# Shaping a nanobody against a putative transmembrane protein

The target was a putative transmembrane protein from Pseudomonadota.

Target sequence: MHTHTFTHPILPERKVRTGFHWSALVFGTLWAFSEGLIAQGGRLAGVDAIAALLVTLDRNATPEVTVAATGLFFVKNVYCGIRASDWLEDALRQAGYRRIP

Starting nanobody, numbered sequentially rather than by an antibody scheme: QVKLEESGGGLVQAGRSLRLSCAASEHTSLYNYMGWFRQAPGKERESVAVINLGDDKPSYADSVKGRFTISRDNAKKTLYLQMNSLKPEDTAVYYCAALNLKMIGLTSWGQGTQVTVSS

Predicted starting complex, target first:
């Protein structure tokens, strides 16, 4: 398991997991809000709303629509898992943290 | 997110003092730290002082220890930075910030106030 340690001259250090974030995969939009990533959380919630709308408009429970909506939700969560480290590291850098090699 | 407004910047002679103020637009209950950062021309933004909102414990960068004092007025939701014995190298844009170390994405910044110290 790889982590990057971020240090700050006057604030406590923080570690961020490199690569894929399993918590972001599992929790998706909720994970983003739990980290305070409001802009990302809002965009993710928009994708969730689209998936929900597709299912709601499909009164016949069409298998193709169900698979597409489930796929969209899953792909969105995979994207969260992949992008999580970049989003967290960018937020830490904006707060004045620097990564230790 | 909290809205932060800095004030108190200006031009002062070296050796003199200046007090910066930062007004928070609402209660800072979502945040556990507030602080002051500065950015000199051509340099990266650096931390100056922070205060833990839970216990009011301040922390200072080495370059300002003994000269600057961070404090806050919880009733007025105002953060202060008292800058004494100012030096020309203190010249920068000073930014107020609010942070939550467990929700780092909530980090909020003010627009900055210019402090210029002439020799």
């Amino acid at each position: 398991m790889h982590t990057h340690t971020f240090t700050h001259p006057i604030l406590p250090e923080r570690k961020v997991r490199t690569g894929f974030h399993w918590s972001a995969l599992v929790f998706g939009t909720l994970w983003a809000f739990s980290e305070g990533l409001i802009a990302q959380g809002g965009r993710l919630a928009g994708v969730d709303a689209i998936a929900a709308l597709l299912v709601t408009l499909d009164r016949n429970a069409t298998p193709e629509v169900t698979v597409a909506a489930t796929g969209l939700f899953f792909v969105k969560n995979v994207y969260c898992g992949i992008r999580a480290s970049d989003w967290l590291e960018d937020a830490l850098r904006q707060a004045g943290y620097r990564r230790i090699p | 997110q909290v809205k932060l407004e800095e004030s108190g910047g200006g031009l002062v002679q070296a050796g003199r003092s200046l007090r910066l103020s930062c007004a928070a637009s609402e209660h800072t209950s979502l945040y556990n730290y507030m602080g002051w950062f500065r950015q000199a021309p051509g340099k990266e933004r650096e931390s100056v002082a922070v205060i833990n909102l839970g216990d009011d414990k301040p922390s200072y960068a080495d370059s300002v220890k003994g000269r600057f004092t961070i404090s806050r007025d919880n009733a007025k939701k105002t953060l202060y930075l008292q800058m004494n014995s100012l030096k020309p190298e203190d010249t920068a844009v000073y930014y107020c910030a609010a942070l939550n170390l467990k929700m780092i994405g909530l980090t909020s910044w003010g627009q900055g106030t210019q402090v210029t110290v002439s020799s």

All structures and changes in binding described here were computed predictions, not measurements.

## The CDR3 loop

The first mutant carried G105S in the binder's CDR3, and its predicted effect was negative. Gly105 had formed a backbone-to-backbone hydrogen bond with target Glu35. With serine there, the complex could not be modelled reliably, so the fate of that bond was unknown. Even a small side chain may have been awkward where the two main chains met. The starting design remained the template, the best design so far and the basis for the next mutant.

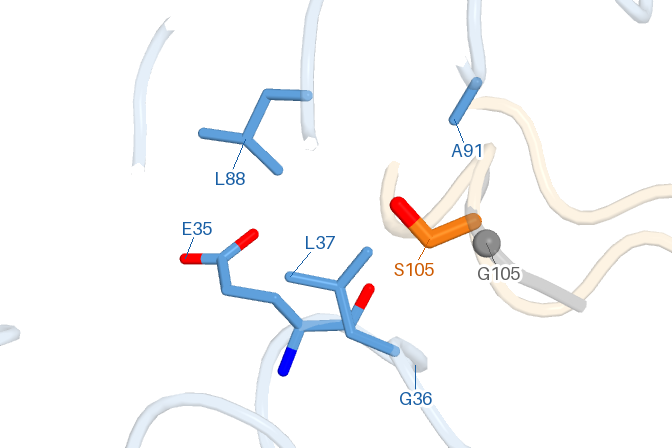
G105S near target Glu35, Gly36 and Ala91, with the old residue in gray, the new side chain in orange and target residues in blue. The close-ups each come from a single predicted structure, whose polar contacts are dashed; the text counts only contacts that most of the models share.

L101Y, also in CDR3, had an essentially neutral predicted effect. Leu101 had rested against target Leu11 and Pro12 and made a backbone hydrogen bond to Arg14. Tyrosine kept the bond and the Pro12 contact but left Leu11. Nearby, binder Leu99 moved from target Ala95 to Leu11, and binder Lys102 gained a backbone hydrogen bond to Arg14. Gains and losses seemed to cancel, and the template kept its leucine.

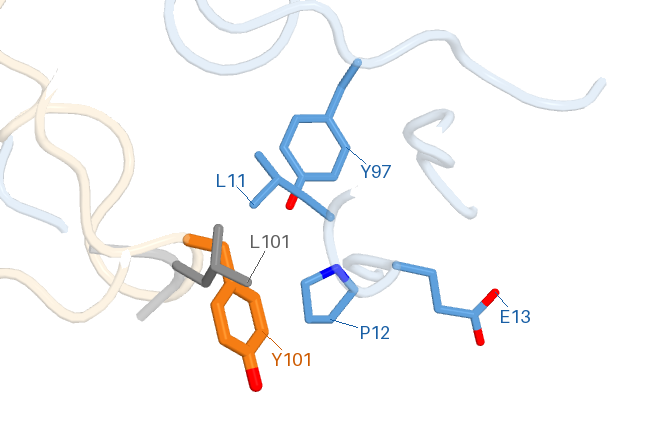
L101Y beside target Leu11, Pro12, Glu13 and Tyr97.

## CDR1 and the CDR2 surface facing target Ile10

The next mutant combined N32D in CDR1 with S59G in CDR2, and the predicted effect was positive. Position 32 had no lasting contact with the target as either residue, while position 59 only grazed target Ile10 before and after. Binder Ser47, in the framework, exchanged its contact with Ile10 for a hydrogen bond to target His8. Removing the serine side chain may have let this surface settle differently, but this mutant alone could not apportion the credit. Both replacements entered the template.

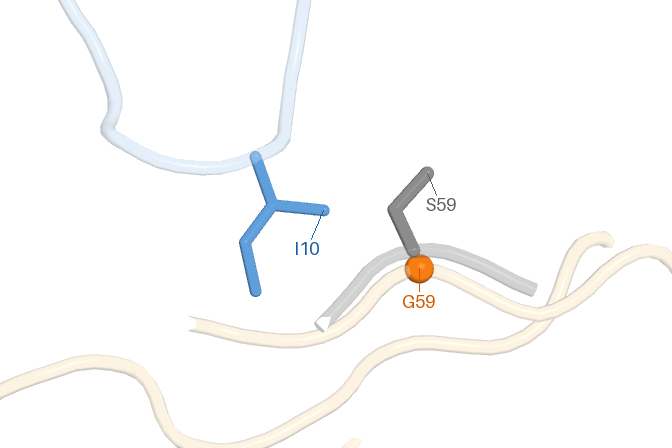
S59G next to target Ile10.

## The main-chain contact with target Glu35

For G105K, the predicted effect was strongly negative. Glycine's backbone bond to target Glu35 gave way to a complex with no dependable arrangement. Lysine is long and charged, and plausibly could not be housed where the main chains approached so closely. It was not kept.

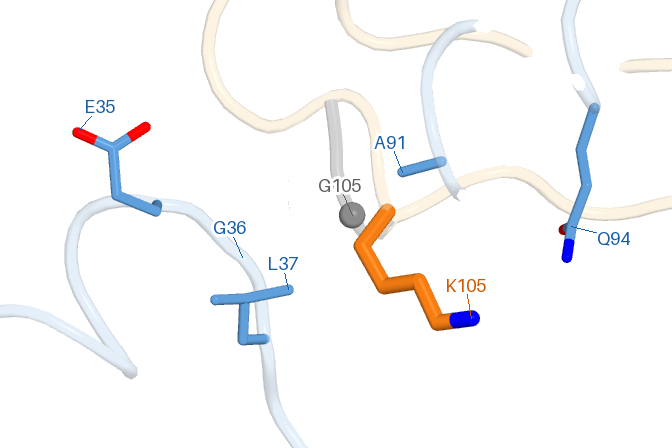
G105K with target Glu35, Gly36, Leu37, Ala91 and Gln94.

G105W likewise had a large negative effect on predicted binding. No trustworthy structure emerged to show what became of the bond to target Glu35. Since an uncharged aromatic ring fared as poorly as lysine, bulk seemed a likelier cause than charge. The template was unchanged.

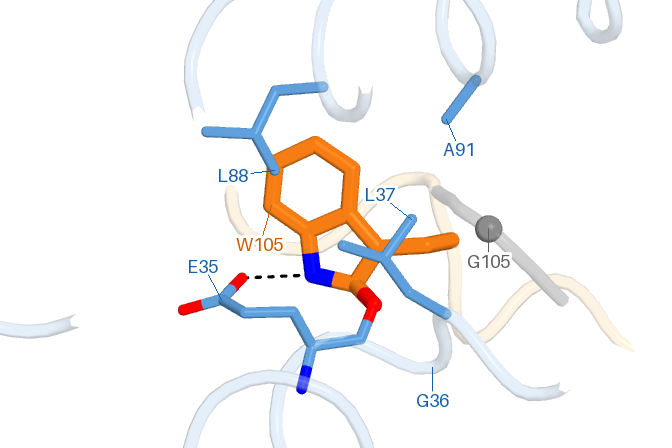
G105W among target Glu35, Gly36, Leu37, Leu88 and Ala91.

With G105N the predicted effect was negative, though less severe. Asparagine can often adopt backbone conformations otherwise typical of glycine, yet here it too left the binder's placement against target Glu35 uncertain. A smaller side chain apparently limited the penalty without removing it, and glycine stayed.

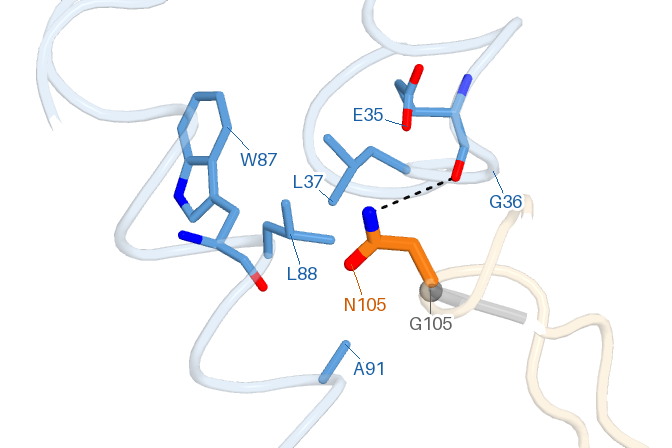
G105N near target Glu35, Gly36, Trp87 and Leu88.

Pairing Y33V in CDR1 with G105L gave a strongly negative predicted effect. In the template, Tyr33 lay against target Leu11 and Gly105 bonded to Glu35, but the mutant could not be positioned with confidence. The earlier results made Leu105 a likely cause, although the loss of the aromatic ring may have contributed. Neither replacement was retained.

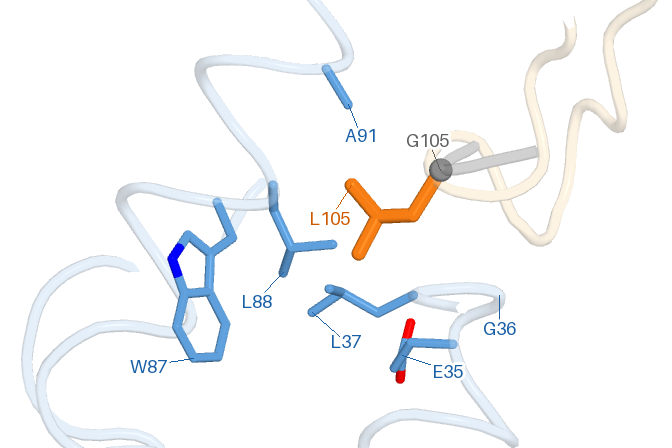
G105L near target Glu35, Leu37, Trp87 and Ala91.

## CDR3 against the target helix bearing Ala91 and Ala95

The predicted effect of I104P was negative. Ile104 had done two jobs, hydrogen bonding to the backbone of target Glu35 and pressing its side chain against Ala91, Leu92 and Ala95. Proline lost the bond and only brushed Glu35, Leu88, Ala91 and Leu92. It lacks an amide hydrogen and has a short reach, which could account for both losses. Isoleucine remained in the template.

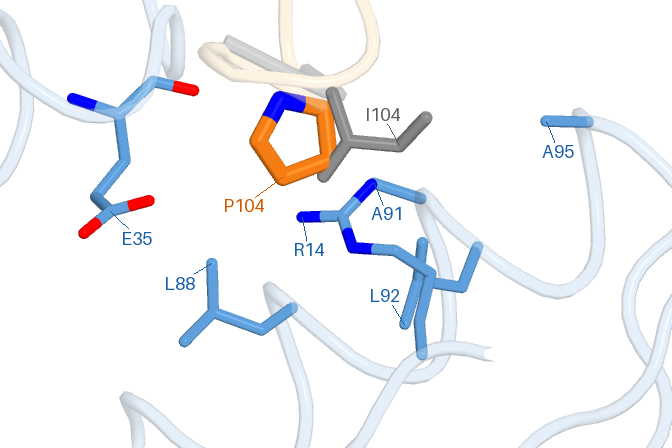
I104P facing target Glu35, Leu88, Ala91, Leu92 and Ala95.

T107V, farther along CDR3, left predicted binding about where it was. Thr107 had touched target Ala95, whereas the similarly sized valine found no consistent partner. Binder Ile104 also lost Ala95, and binder Leu106 lost its packing against target Gly36 and Ile38. These losses carried no evident cost, but the replacement offered no advantage and was set aside.

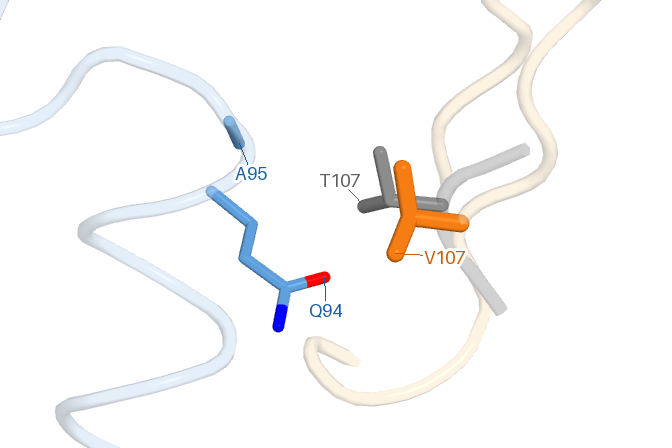
T107V beside target Gln94 and Ala95.

T107I, at the same position, had a positive predicted effect. Isoleucine kept threonine's contact with target Ala95, and its longer, wholly nonpolar side chain may have covered the alanine methyl group better than either threonine or valine could. The contacts alone did not explain the gain, since binder Leu99 and Ile104 lost Ala95 and Leu106 stopped packing against target Gly36. This mutant became the template.

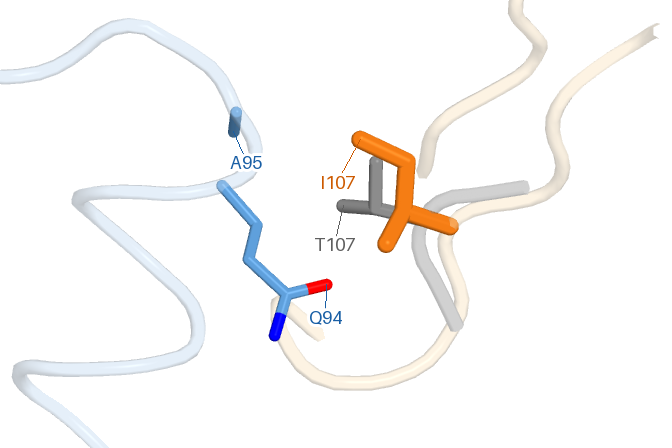
T107I beside target Gln94 and Ala95.

When Y33W and I104V were introduced together, the predicted effect was negative. Trp33 kept target Leu11 and added Pro12. Val104 preserved the bond to target Glu35 and the contact with Leu92, but touched Leu88 instead of Ala91. Two hydrogen bonds disappeared elsewhere, from binder Ser47 to target His8 and from binder Leu106 to target Gly36. Their loss may have outweighed the new packing, though neither replacement could be blamed alone. Both were dropped.

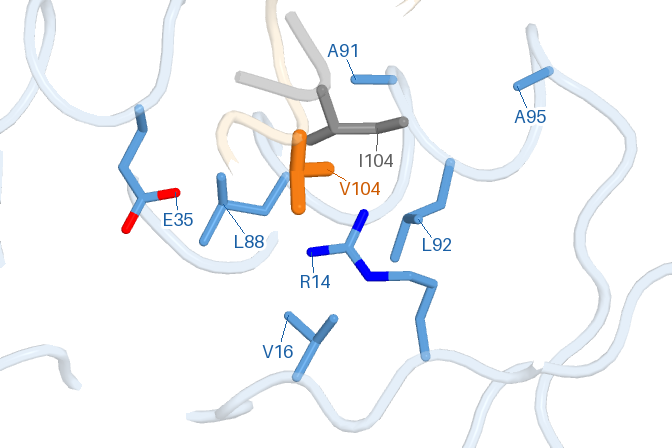
I104V with target Glu35, Leu88, Ala91 and Leu92.

I104W on its own also had a negative predicted effect. The backbone bond to target Glu35 survived, but the indole lay against Val16 and Leu88 instead of Ala91 and Leu92, and binder Ser47 lost its bond to target His8. The site appeared to prefer isoleucine's shape to sheer hydrophobic area, and the template stood.

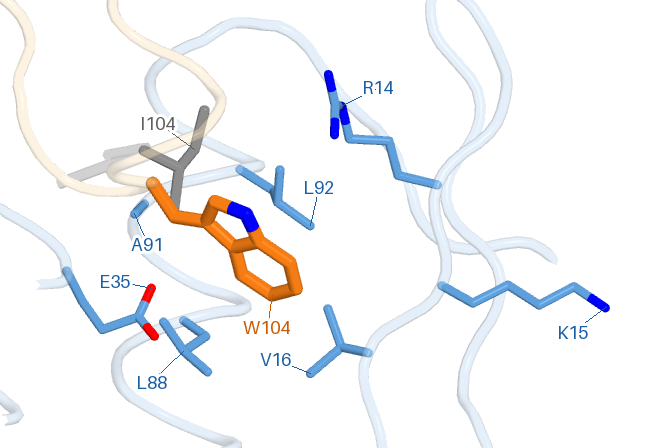
I104W among target Val16, Glu35, Leu88, Ala91 and Leu92.

## CDR2 and the target loop around Ile10

V50G removed a side chain from CDR2, with a positive predicted effect. Val50 had pressed against target Ile10, which glycine scarcely reached. Binder Ser47 traded its hydrogen bond to target His8 for packing against Pro9, while binder Ile104 gained target Arg14 and Leu106 regained target Ile38. Valine may have acted as a spacer, so that its removal let other parts of the interface close. Gly50 joined the template.

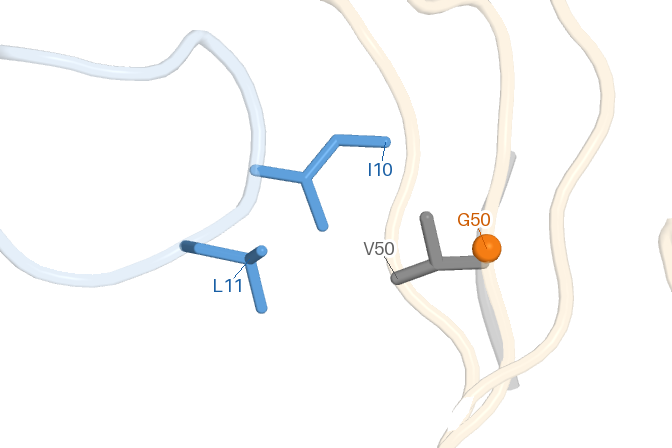
V50G opposite target Ile10 and Leu11.

The predicted effect of G50S was strongly negative. Unlike glycine, serine made firm contact with target Ile10 and hydrogen bonded to its backbone. However, binder Ser47 shifted from target Pro9 to Ile10, Leu101 shifted from target Leu11 to Pro12, and Ile104 lost target Arg14. The new bond seemed to come at the price of a poorer overall fit, and glycine was retained.

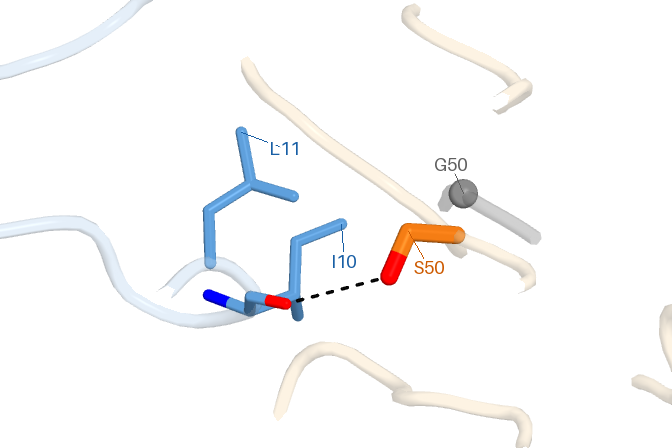
G50S opposite target Ile10 and Leu11.

G50D produced a negative predicted effect and was not adopted. Aspartate restored packing against target Ile10, while binder Ser47 lost target Pro9 and Ile104 lost target Arg14. Those same contacts had been absent with valine and serine, suggesting that each side chain tried here disturbed the seating that glycine allowed. The contacts did not reveal why aspartate cost less than serine.

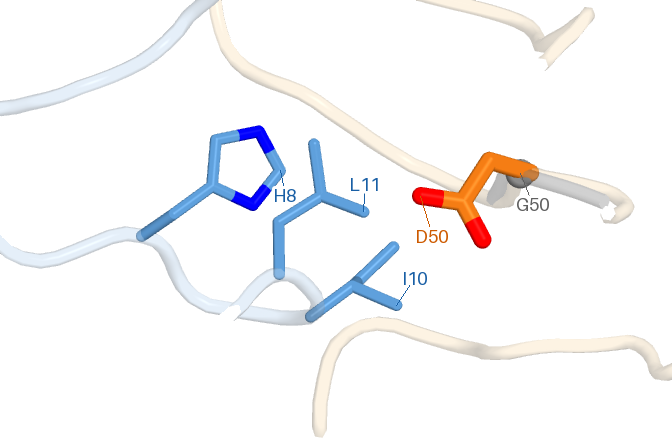
G50D near target His8, Ile10 and Leu11.

G59S returned the original serine to CDR2, and the predicted effect was strongly negative. Where glycine had merely skimmed target Ile10, serine leaned on it, and the contacts of binder Ser47 with target Pro9 and Leu106 with target Ile38 were lost. Because Asp32 was unchanged, this mutant showed that Gly59 mattered in its own right, at least in this template. Ile10 again seemed to need room, and Gly59 stayed.

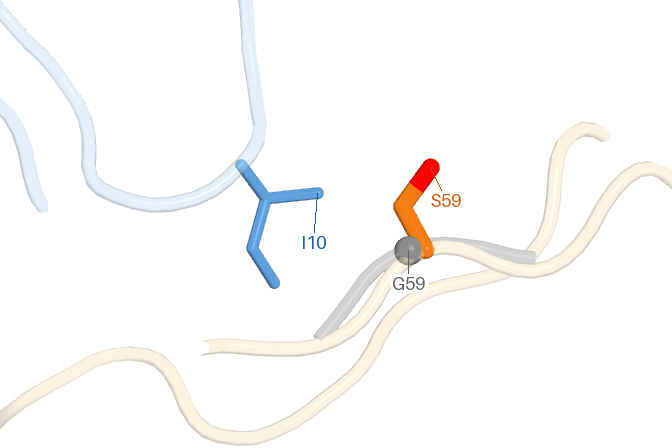
G59S next to target Ile10.

## CDR3 along target Glu35 to Ile38

G105Q had a large negative predicted effect. In place of glycine's backbone bond to target Glu35, glutamine lay against Gly36, Leu37 and Ala91. The flanking backbone bonds, from binder Ile104 to target Glu35 and Leu106 to target Gly36, vanished as well. This supported the inference that a side chain at position 105 pried the main chains apart, consistent with every replacement tried there. The template kept glycine.

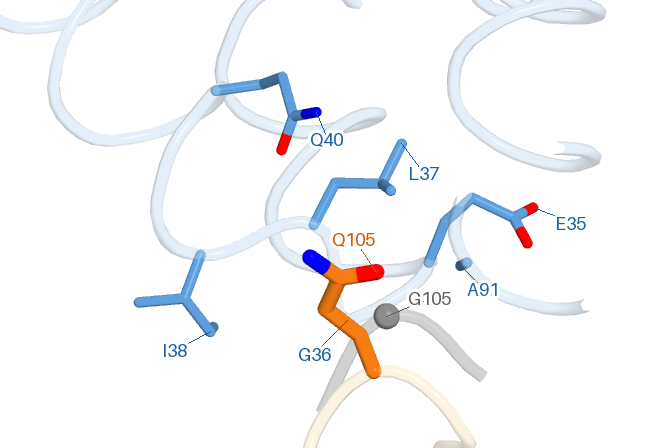
G105Q among target Glu35, Gly36, Leu37 and Ala91.

For the neighbouring L106R, the predicted effect was also strongly negative. Arginine preserved leucine's backbone bond to target Gly36 and its contact with Ile38, and even added packing against Gly36. Elsewhere, binder Ser47, Met103 and Ile104 lost target Pro9, Ser34 and Arg14, respectively. A charged group beside nonpolar Ile38 may have been costly to desolvate and may have unsettled the wider interface. Leucine was retained.

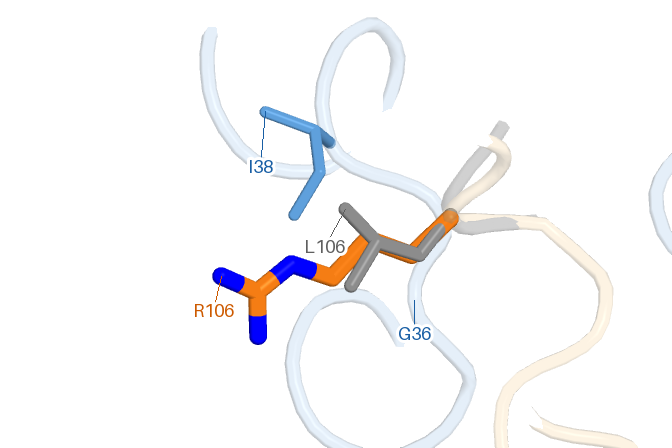
L106R beside target Gly36 and Ile38.

## The interface as a whole

The best design carried N32D, V50G, S59G and T107I. Their combined predicted effect relative to the start was strongly positive, and the interface was modelled with confidence.

Final sequence: QVKLEESGGGLVQAGRSLRLSCAASEHTSLYDYMGWFRQAPGKERESVAGINLGDDKPGYADSVKGRFTISRDNAKKTLYLQMNSLKPEDTAVYYCAALNLKMIGLISWGQGTQVTVSS

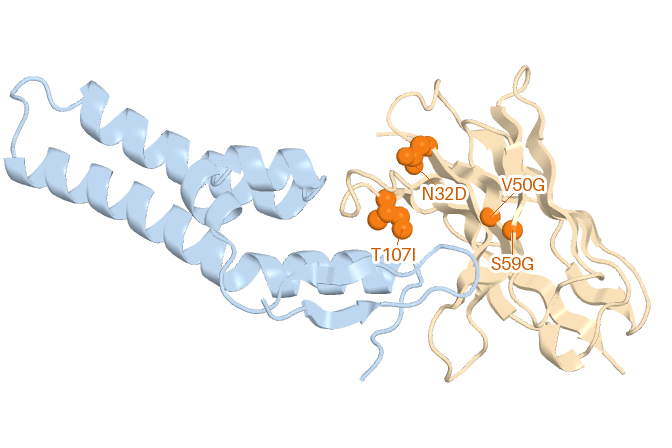
The final complex, with the target in pale blue, the binder in pale orange and side chains that differ from the start as orange spheres.

The predictions favored a binder whose CDR3 positions 104 to 106 hydrogen bonded to the main chain of target Glu35 and Gly36. That segment did best with isoleucine at 104 against target Ala91 and Leu92, glycine at 105, and leucine at 106 against target Ile38. Isoleucine suited position 107, although its contact with target Ala95 was not evident in the final model. In CDR2, glycines at 50 and 59 were preferred, apparently to leave room for target Ile10.

Around this core, binder Tyr33 and Leu101 covered target Leu11, with tyrosine tolerated at 101. Binder Met103 lay along target Ser34 to Gly36, and binder Phe37 and Leu99 met target Ala95. Target Arg98 formed a salt bridge with binder Glu44 and a backbone hydrogen bond with binder Arg45. Apart from 33 and 101, these surrounding positions were never varied, and Asp32 was never assessed alone.

The predictions disfavored every side chain tried at 50, 59 and 105, proline or tryptophan at 104, and arginine at 106. They favored close main-chain pairing, well-fitted aliphatic side chains and space around target Ile10 over extra local contacts that disturbed the rest of the interface.